The target was a T9SS type A sorting domain-containing protein from an Ignavibacteria bacterium, possibly a single domain of the full protein. The site comprised a set of strands, a loop connecting two of them and a stretch near the N-terminus. The binder was a 125-residue nanobody, numbered sequentially along its chain. All structures were computed models, and all binding outcomes were predictions drawn from them rather than measurements.

Target sequence: MSVDEHSIAASPLPTLRLLPNPATGSVRVETGGAEIATVNVVDILGKVLDVPRSGATLDTSMLPAGMYVVMARVNNAVMSAMLMICNP

Starting nanobody: QVQLVESGGGSVQAGGSLRLSCAASGNISSYLMMGWFRQGPGKEREGVASILISSGNTYYTDSVKGRFTISQDNAKNTIYLQMNSLKPEDTAMYFCAGVRYDTDPDSDPGAKQYWGRGTQVTVSS

Structure prediction before any mutation:
Amino acid sequence: MSVDEHSIAASPLPTLRLLPNPATGSVRVETGGAEIATVNVVDILGKVLDVPRSGATLDTSMLPAGMYVVMARVNNAVMSAMLMICNP
Amino acid sequence: QVQLVESGGGSVQAGGSLRLSCAASGNISSYLMMGWFRQGPGKEREGVASILISSGNTYYTDSVKGRFTISQDNAKNTIYLQMNSLKPEDTAMYFCAGVRYDTDPDSDPGAKQYWGRGTQVTVSS
């Protein structure tokens, strides 16, 4: 039996740092130099999206304005944050 | 071994109500978000409603706002979709879906989307 069955709030993922947020064409995942293994973007209704990435920078220029969730594995930690996309 | 099992579909007259349920195997708190998609005849699958599991925040596509309500019951590892004021255009196969990040270091990294088999909702005029 796992001790976790007494946890009421799901252990939420640690918060990913995104700059700028809101973003208009690109956003950087700020990690203080820690290596980023993966990054995924999910729209607010739950559709996983294919968003181009170069290093720590996501190219969000093709995303419609709205709310998104960014998830990333940084070192061995999975982190997430809400991302707001605004029109240029 | 992730499984999402929908129930509560059926036939109803326009103006009626239905409540869909989606039971998740395992702990629902492992999901970043869960929600409902639907696919009508000859149409592409579209998002309907979602809930961020940790915060409880909910989101809806425009065509269902004010009529549909998504909710969660963590004790039962279940999400619900209450559908009120149903219209013939709501006729579709409704799918439960969930997104979670694989935390097992031996698995391929990345967000993974899990799907139920679907439950049919038919709204007659």
């Amino acid at each position: 039996m796992s001790v976790d069955e007494h946890s009421i709030a799901a252990s939420p993922l640690p918060t990913l740092r995104l700059l700028p947020n809101p973003a208009t064409g690109s956003v950087r995942v700020e990690t203080g130099g820690a290596e980023i293994a993966t990054v995924n973007v999910v729209d607010i209704l739950g559709k996983v999206l294919d968003v181009p990435r170069s290093g720590a920078t996501l190219d969000t220029s093709m995303l419609p304005a709205g709310m998104y969730v960014v998830m990333a594995r940084v070192n061995n930690a999975v982190m997430s944050a809400m991302l707001m996309i605004c029109n240029p | 071994q992730v499984q999402l099992v929908e129930s509560g579909g059926g036939s109803v007259q326009a103006g009626g109500s239905l409540r869909l349920s989606c039971a998740a195997s395992g702990n629902i708190s492992s999901y970043l978000m869960m929600g409902w998609f639907r696919q009508g005849p000859g149409k592409e699958r579209e998002g309907v409603a979602s809930i961020l599991i940790s915060s409880g925040n909910t989101y809806y596509t425009d065509s269902v706002k004010g009529r549909f309500t998504i909710s969660q019951d963590n004790a039962k590892n279940t999400i619900y979709l209450q559908m009120n004021s149903l219209k013939p255009e709501d006729t579709a196969m409704y799918f439960c879906a969930g997104v979670r990040y694989d935390t097992d270091p031996d698995s391929d990294p990345g967000a993974k989307q899990y799907w139920g088999r679907g439950t049919q909702v038919t709204v007659s005029s």

Initially, binder Leu32 and Tyr101 lay against the target strands around Val69, Met71, Arg73 and Val78. Binder Met33, Phe37, Ser50, Tyr59, Val99 and Gln113 surrounded the target's Ile44–Val48 loop. Each round mutated the incumbent, the best nanobody so far, and was compared with it.

## Round 1

Together, Leu32Lys, Tyr101Asp and Asp104Arg were a large loss for predicted binding, and no reliable complex was obtained. In CDR1, Leu32 had contacted target Val69 and Met71. In CDR3, Tyr101 had hydrogen-bonded to target Thr38 and covered Met71, Arg73 and Val78, while Asp104 had no stable partner. Placing charges against this largely nonpolar surface was plausibly costly, although no mutation was isolated.

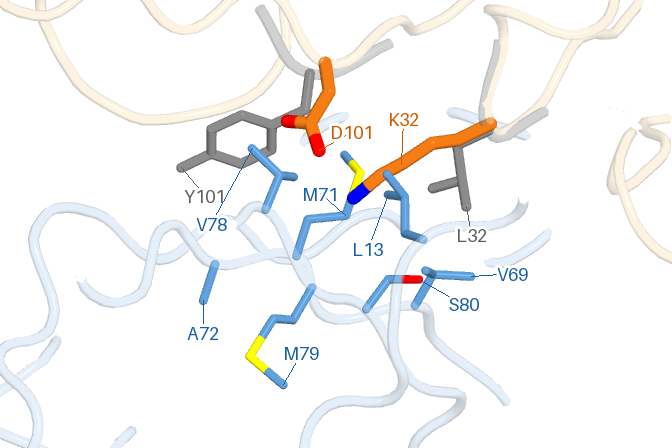
Tyr101Asp and Leu32Lys, overlaid on the earlier pose near target Val69, Met71 and Val78, with old side chains gray, new ones orange and target residues blue. Each close-up shows one of several predicted models, with close polar atoms joined by dashes; the text counts only contacts that most of the models share.

## Round 2

The binder received Ser54Leu, Tyr101His and Pro105Leu, and predicted binding was impaired. Of the tyrosine's target partners, His101 retained only Val78. In CDR2, Leu54 merely grazed target Ser11–Leu13, where serine had rested against Pro12. Leu105 gained target Arg73, but binder Leu32 lost Val69. The smaller ring's reduced coverage of the strands may have contributed.

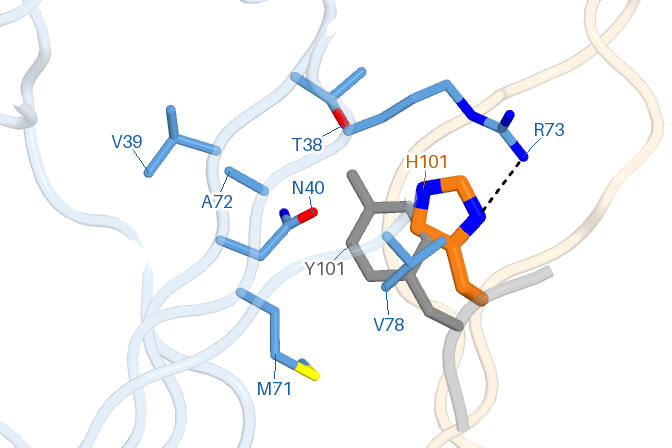
Tyr101His beside target Thr38, Met71, Arg73 and Val78.

## Round 3

The Leu32Phe and Leu52Ile mutations enhanced predicted affinity for the target. Phe32 kept target Val69 and Met71 and also reached Leu13. In CDR2, Leu52 had only brushed target Val69 and Met82, and Ile52 made no persistent contact. Wider hydrophobic coverage by the ring was a possible explanation, but the two effects could not be separated. This variant became the incumbent.

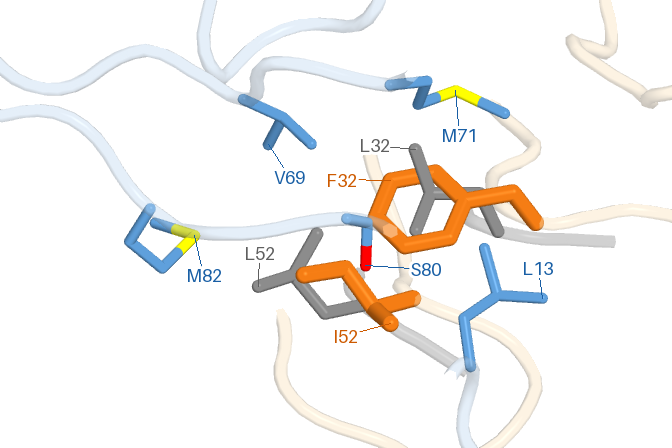
Leu32Phe and Leu52Ile with target Leu13, Val69, Met71 and Met82.

## Round 4

For the binder carrying Phe32Leu, Ser55Asn and Gln113Arg, modelled association was favored over the incumbent. The restored Leu32 exchanged target Leu13 for Val42 while keeping Val69 and Met71. Asn55 skimmed target Met82, where serine had had no regular partner. In CDR3, Gln113 had hydrogen-bonded to the target's Gly46 backbone and touched Val48; Arg113 instead bonded to the Leu45 backbone and lay along Gly46 and Lys47. Arginine's long, hydrogen-donating side chain is well suited to reaching exposed carbonyls.

The pose also shifted. Binder Phe37 moved from target Gly46 and Lys47 to Leu45, which binder Ser50 released, while binder Ile52 gained Met82 and Val99 gained Gly46. The benefit could therefore have come from the rearrangement as a whole. All three mutations were carried forward.

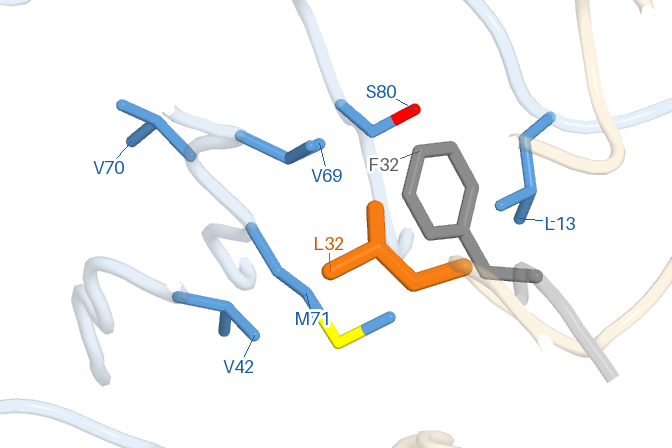
Phe32Leu among target Leu13, Val42, Val69 and Met71.

## Round 5

Relative to the incumbent, Ser30Thr and Arg100Tyr made the predicted interaction much weaker. Ser30 in CDR1 and Arg100 in CDR3 had only grazed target Leu13 and Met71, respectively, and neither replacement held a contact. Binder Ser50 regained target Leu45, but Ile52 lost Met82, Pro109 lost Thr38 and Arg113 lost its backbone hydrogen bond. These peripheral positions may thus have influenced how the rest of the binder was seated.

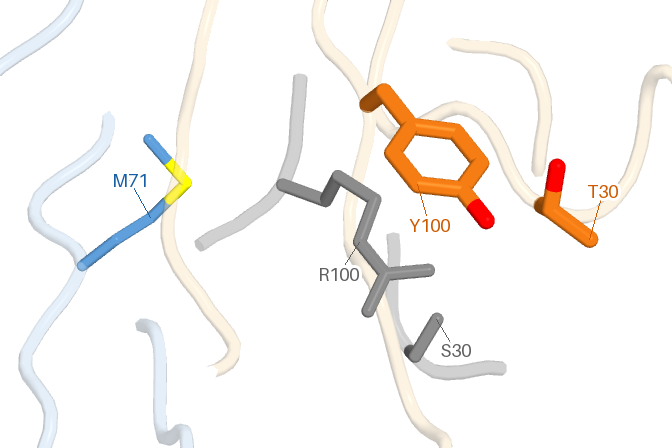
Arg100Tyr and Ser30Thr, with target Met71.

## Round 6

Ser29Pro with Leu32Phe amounted to a large loss for predicted binding and left the binder without a dependable placement. Ser29 had lightly touched target Ala10–Leu13, and Leu32 had contacted Val42, Val69 and Met71. Because Phe32 had been accommodated in round 3, suspicion fell on proline, which restricts the backbone and could have distorted CDR1. That earlier background was different, however.

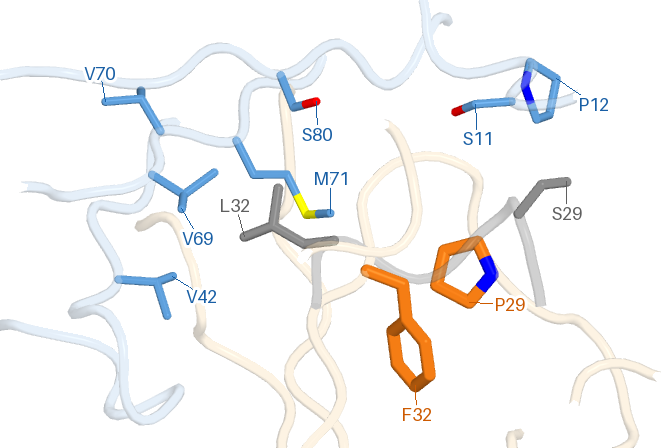
Leu32Phe and Ser29Pro, overlaid on the earlier pose near target Ser11, Pro12, Val69 and Met71.

## Round 7

The binder was altered by Leu32Phe, Ser54Phe and Arg113Asn, with no net effect on predicted binding. Phe32 again reached target Leu13 in place of Val42. Phe54 settled against target Ala10 and Pro12, whereas serine had just brushed Ser80. Asn113 replaced arginine's bond to the target's Leu45 backbone with bonds to those of Gly46 and Val48. Binder Phe37 regained target Gly46 and Lys47, and Ser50 regained Leu45, but Ile52 lost Met82. Gains and losses apparently balanced, and the incumbent was retained.

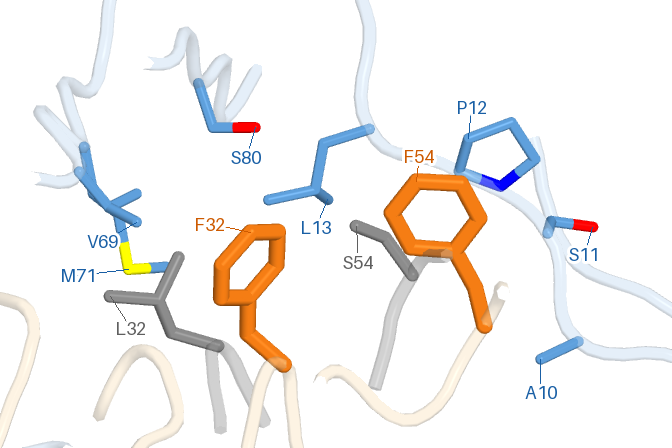
Leu32Phe and Ser54Phe with target Ala10, Pro12, Leu13, Val69 and Met71.

## Round 8

The Tyr59Met mutation sharply reduced predicted affinity, and no credible complex emerged. Tyr59, in CDR2, had rested against target Ile44. Methionine is also hydrophobic, so this single change suggested a need for something more specific, such as tyrosine's rigid ring or its hydroxyl.

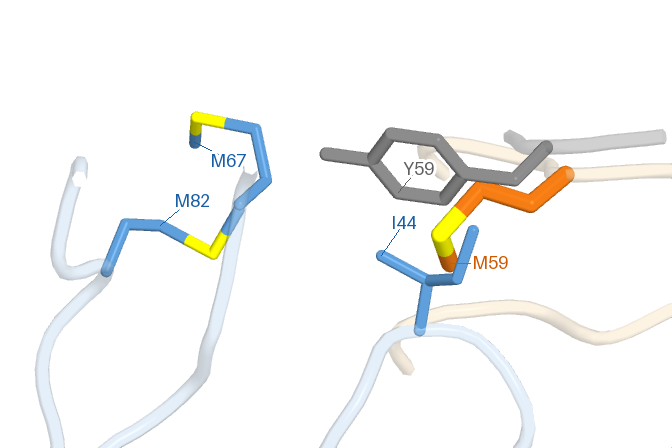
Tyr59Met near target Ile44, Met67 and Met82.

## Round 9

With Val99Tyr, modelled association was strongly disfavored relative to the incumbent. Val99, in CDR3, had fitted against target Val42 and Gly46, whereas the tyrosine variant had no well-defined binding mode. The space beside the target loop probably could not accept a large ring.

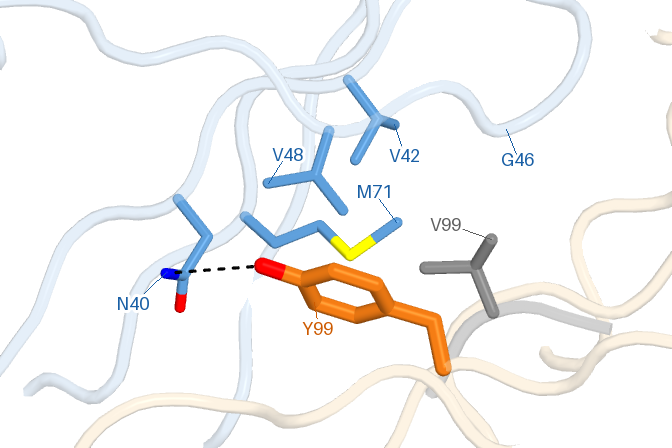
Val99Tyr beside target Val42, Gly46 and Val48.

## Round 10

Compared with the incumbent, Ile52Tyr and Tyr101Phe made the computed interaction far weaker. Tyr52 kept target Met82 and added Val69. Phe101 kept target Met71, Arg73 and Val78 and added Ala72, but lacked the hydrogen bond that tyrosine had made to Arg73 in this pose. The missing hydroxyl or the bulk at position 52 may have been responsible; the broader contacts did not account for so large a decline.

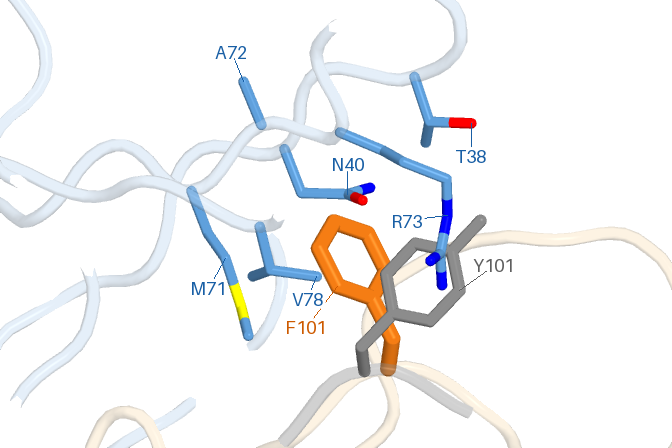
Tyr101Phe against target Met71, Ala72, Arg73 and Val78.

## Round 11

Ile52Leu, Tyr59Leu and Arg100Gln were jointly a major loss for predicted binding, with no trustworthy complex. The original residues had contacted target Met82, Ile44 and, marginally, Met71, respectively. Leu52 had been tolerated in the starting design, and round 8 made removal of Tyr59 a likelier cause, though position 100 could also have contributed.

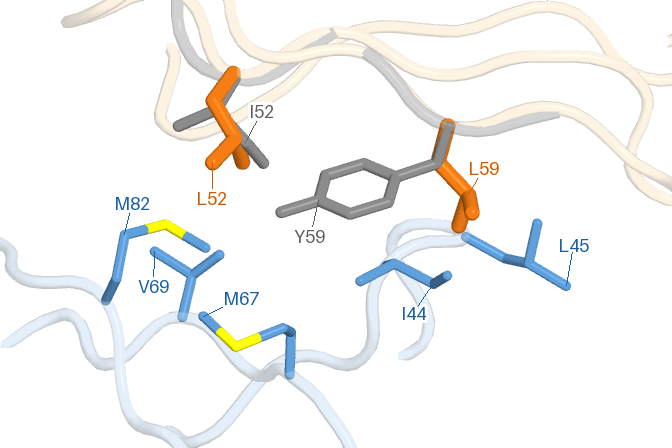
Tyr59Leu and Ile52Leu, overlaid on the earlier pose near target Ile44, Met67 and Met82.

## Round 12

The binder received Ser54Arg, Gly56Thr and Gly110Pro, and predicted binding was severely impaired. No reliable pose was found. Ser54 had skimmed target Ser80, Gly110 had skimmed Thr38 and Asn40, and Gly56 had no lasting contact. Such slight contacts explained little, but replacing two glycines may have excluded backbone conformations needed in CDR2 and CDR3.

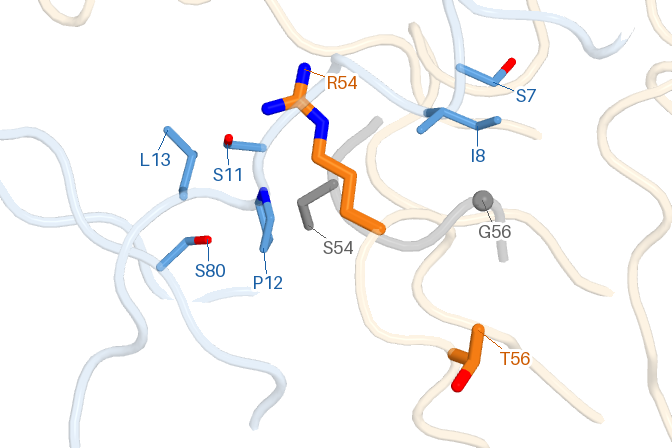
Ser54Arg and Gly56Thr near target Ser11, Pro12, Leu13 and Ser80.

## Round 13

The Arg113Tyr mutation greatly reduced predicted affinity, and the binder could not be placed reliably. Arg113 had hydrogen-bonded to the target's Leu45 backbone and lain along Gly46 and Lys47. Glutamine and asparagine had also bonded to this loop's backbone, suggesting that it accepted flexible polar side chains more readily than a rigid ring.

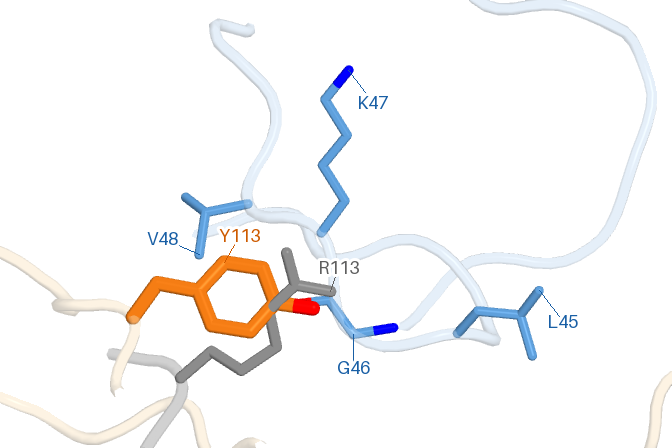
Arg113Tyr beside target Leu45, Gly46, Lys47 and Val48.

## Round 14

For the binder carrying Ser50Gly and Tyr59Phe, modelled association was heavily disfavored relative to the incumbent. In CDR2, Gly50 lost serine's hydrogen bond to the target's Ile44 backbone and gained nothing in return. Phe59 still contacted Ile44. Either the vacancy at position 50 or the missing hydroxyl at position 59 could have been responsible.

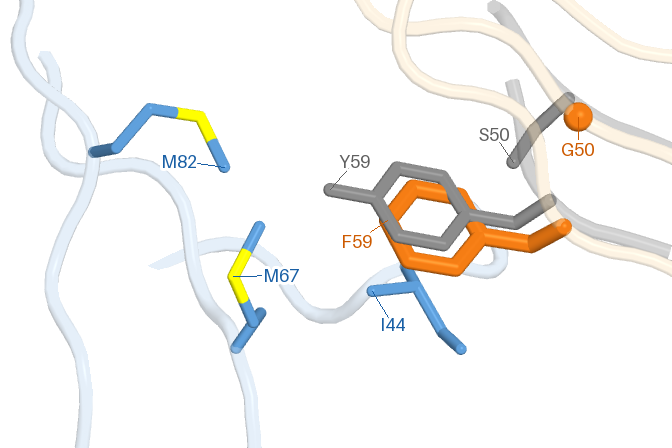
Tyr59Phe and Ser50Gly near target Ile44, Met67 and Met82.

## Round 15

Relative to the incumbent, Ser50Met made the predicted interaction stronger. Methionine gave up the hydrogen bond to the target's Ile44 backbone and instead nestled against Leu45. That bond was therefore dispensable, presumably when hydrophobic contact with the loop took its place. This variant became the incumbent.

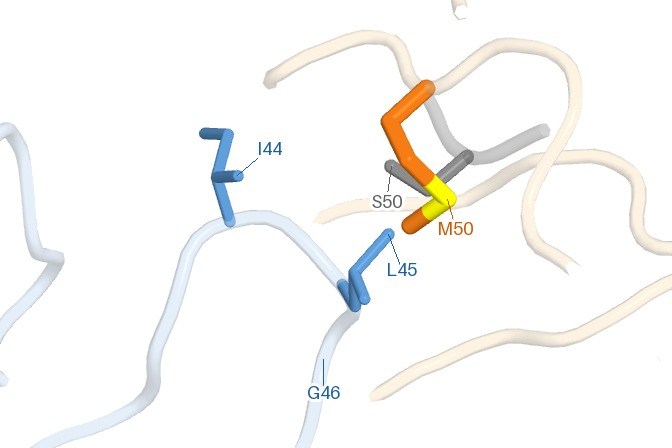
Ser50Met beside target Ile44, Leu45 and Gly46.

## Round 16

Met50Thr was neither a gain nor a loss for predicted binding. Thr50 relinquished target Leu45 and restored the bond to the Ile44 backbone. Binder Met33 moved from target Ile44 and Gly46 to Val42 and Val69, and binder Ser29 lost Ala10. Threonine and methionine both offer more nonpolar bulk than serine, which might explain their similar performance through different contacts. Met50 was retained.

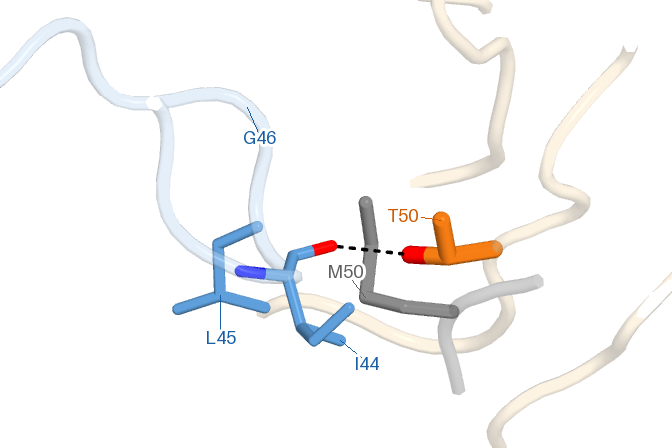
Met50Thr beside target Ile44, Leu45 and Gly46.

## Resulting design and target preferences

The best design, from round 15, differed from the start by Ser50Met, Leu52Ile, Ser55Asn and Gln113Arg. It was predicted to bind far better than the starting nanobody, with a confidently modelled interface.

Final nanobody: QVQLVESGGGSVQAGGSLRLSCAASGNISSYLMMGWFRQGPGKEREGVAMIIISNGNTYYTDSVKGRFTISQDNAKNTIYLQMNSLKPEDTAMYFCAGVRYDTDPDSDPGAKRYWGRGTQVTVSS

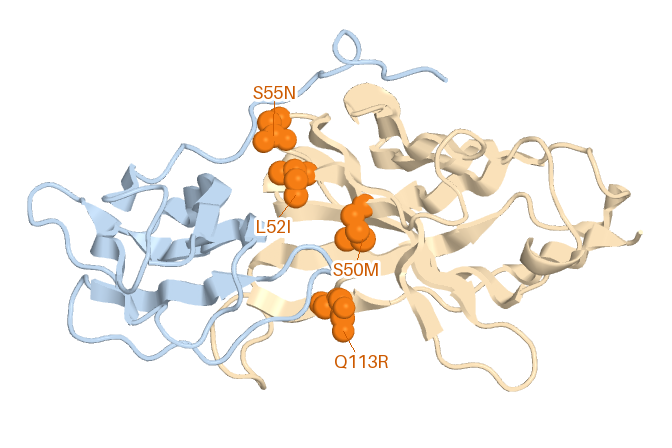
The final complex, with the target pale blue, the binder pale orange and side chains differing from the start as orange spheres.

On the target strands, the predictions favored leucine or phenylalanine at binder position 32 against Val69 and Met71, Tyr101 across Met71, Arg73 and Val78, and Ile52 near Met82. Binder Pro109 and Ala111 supplied further contacts at target Thr38 and Asn40, while Asn27 and Ser29 met target Ala10 and Ser11.

Around the target's Ile44–Val48 loop, they favored Tyr59 against Ile44, a compact Val99, methionine or threonine at position 50, and a flexible hydrogen-bond donor such as arginine at position 113, supported by binder Met33 and Phe37.

The clearest changes to avoid, each tested alone, were methionine at position 59 and tyrosine at 99 or 113. Evidence from combined mutations also argued, less firmly, against charges at 32 and 101, any replacement of Tyr59, Arg100 or Tyr101, glycine at 50, proline at 29 and loss of the glycines at 56 and 110.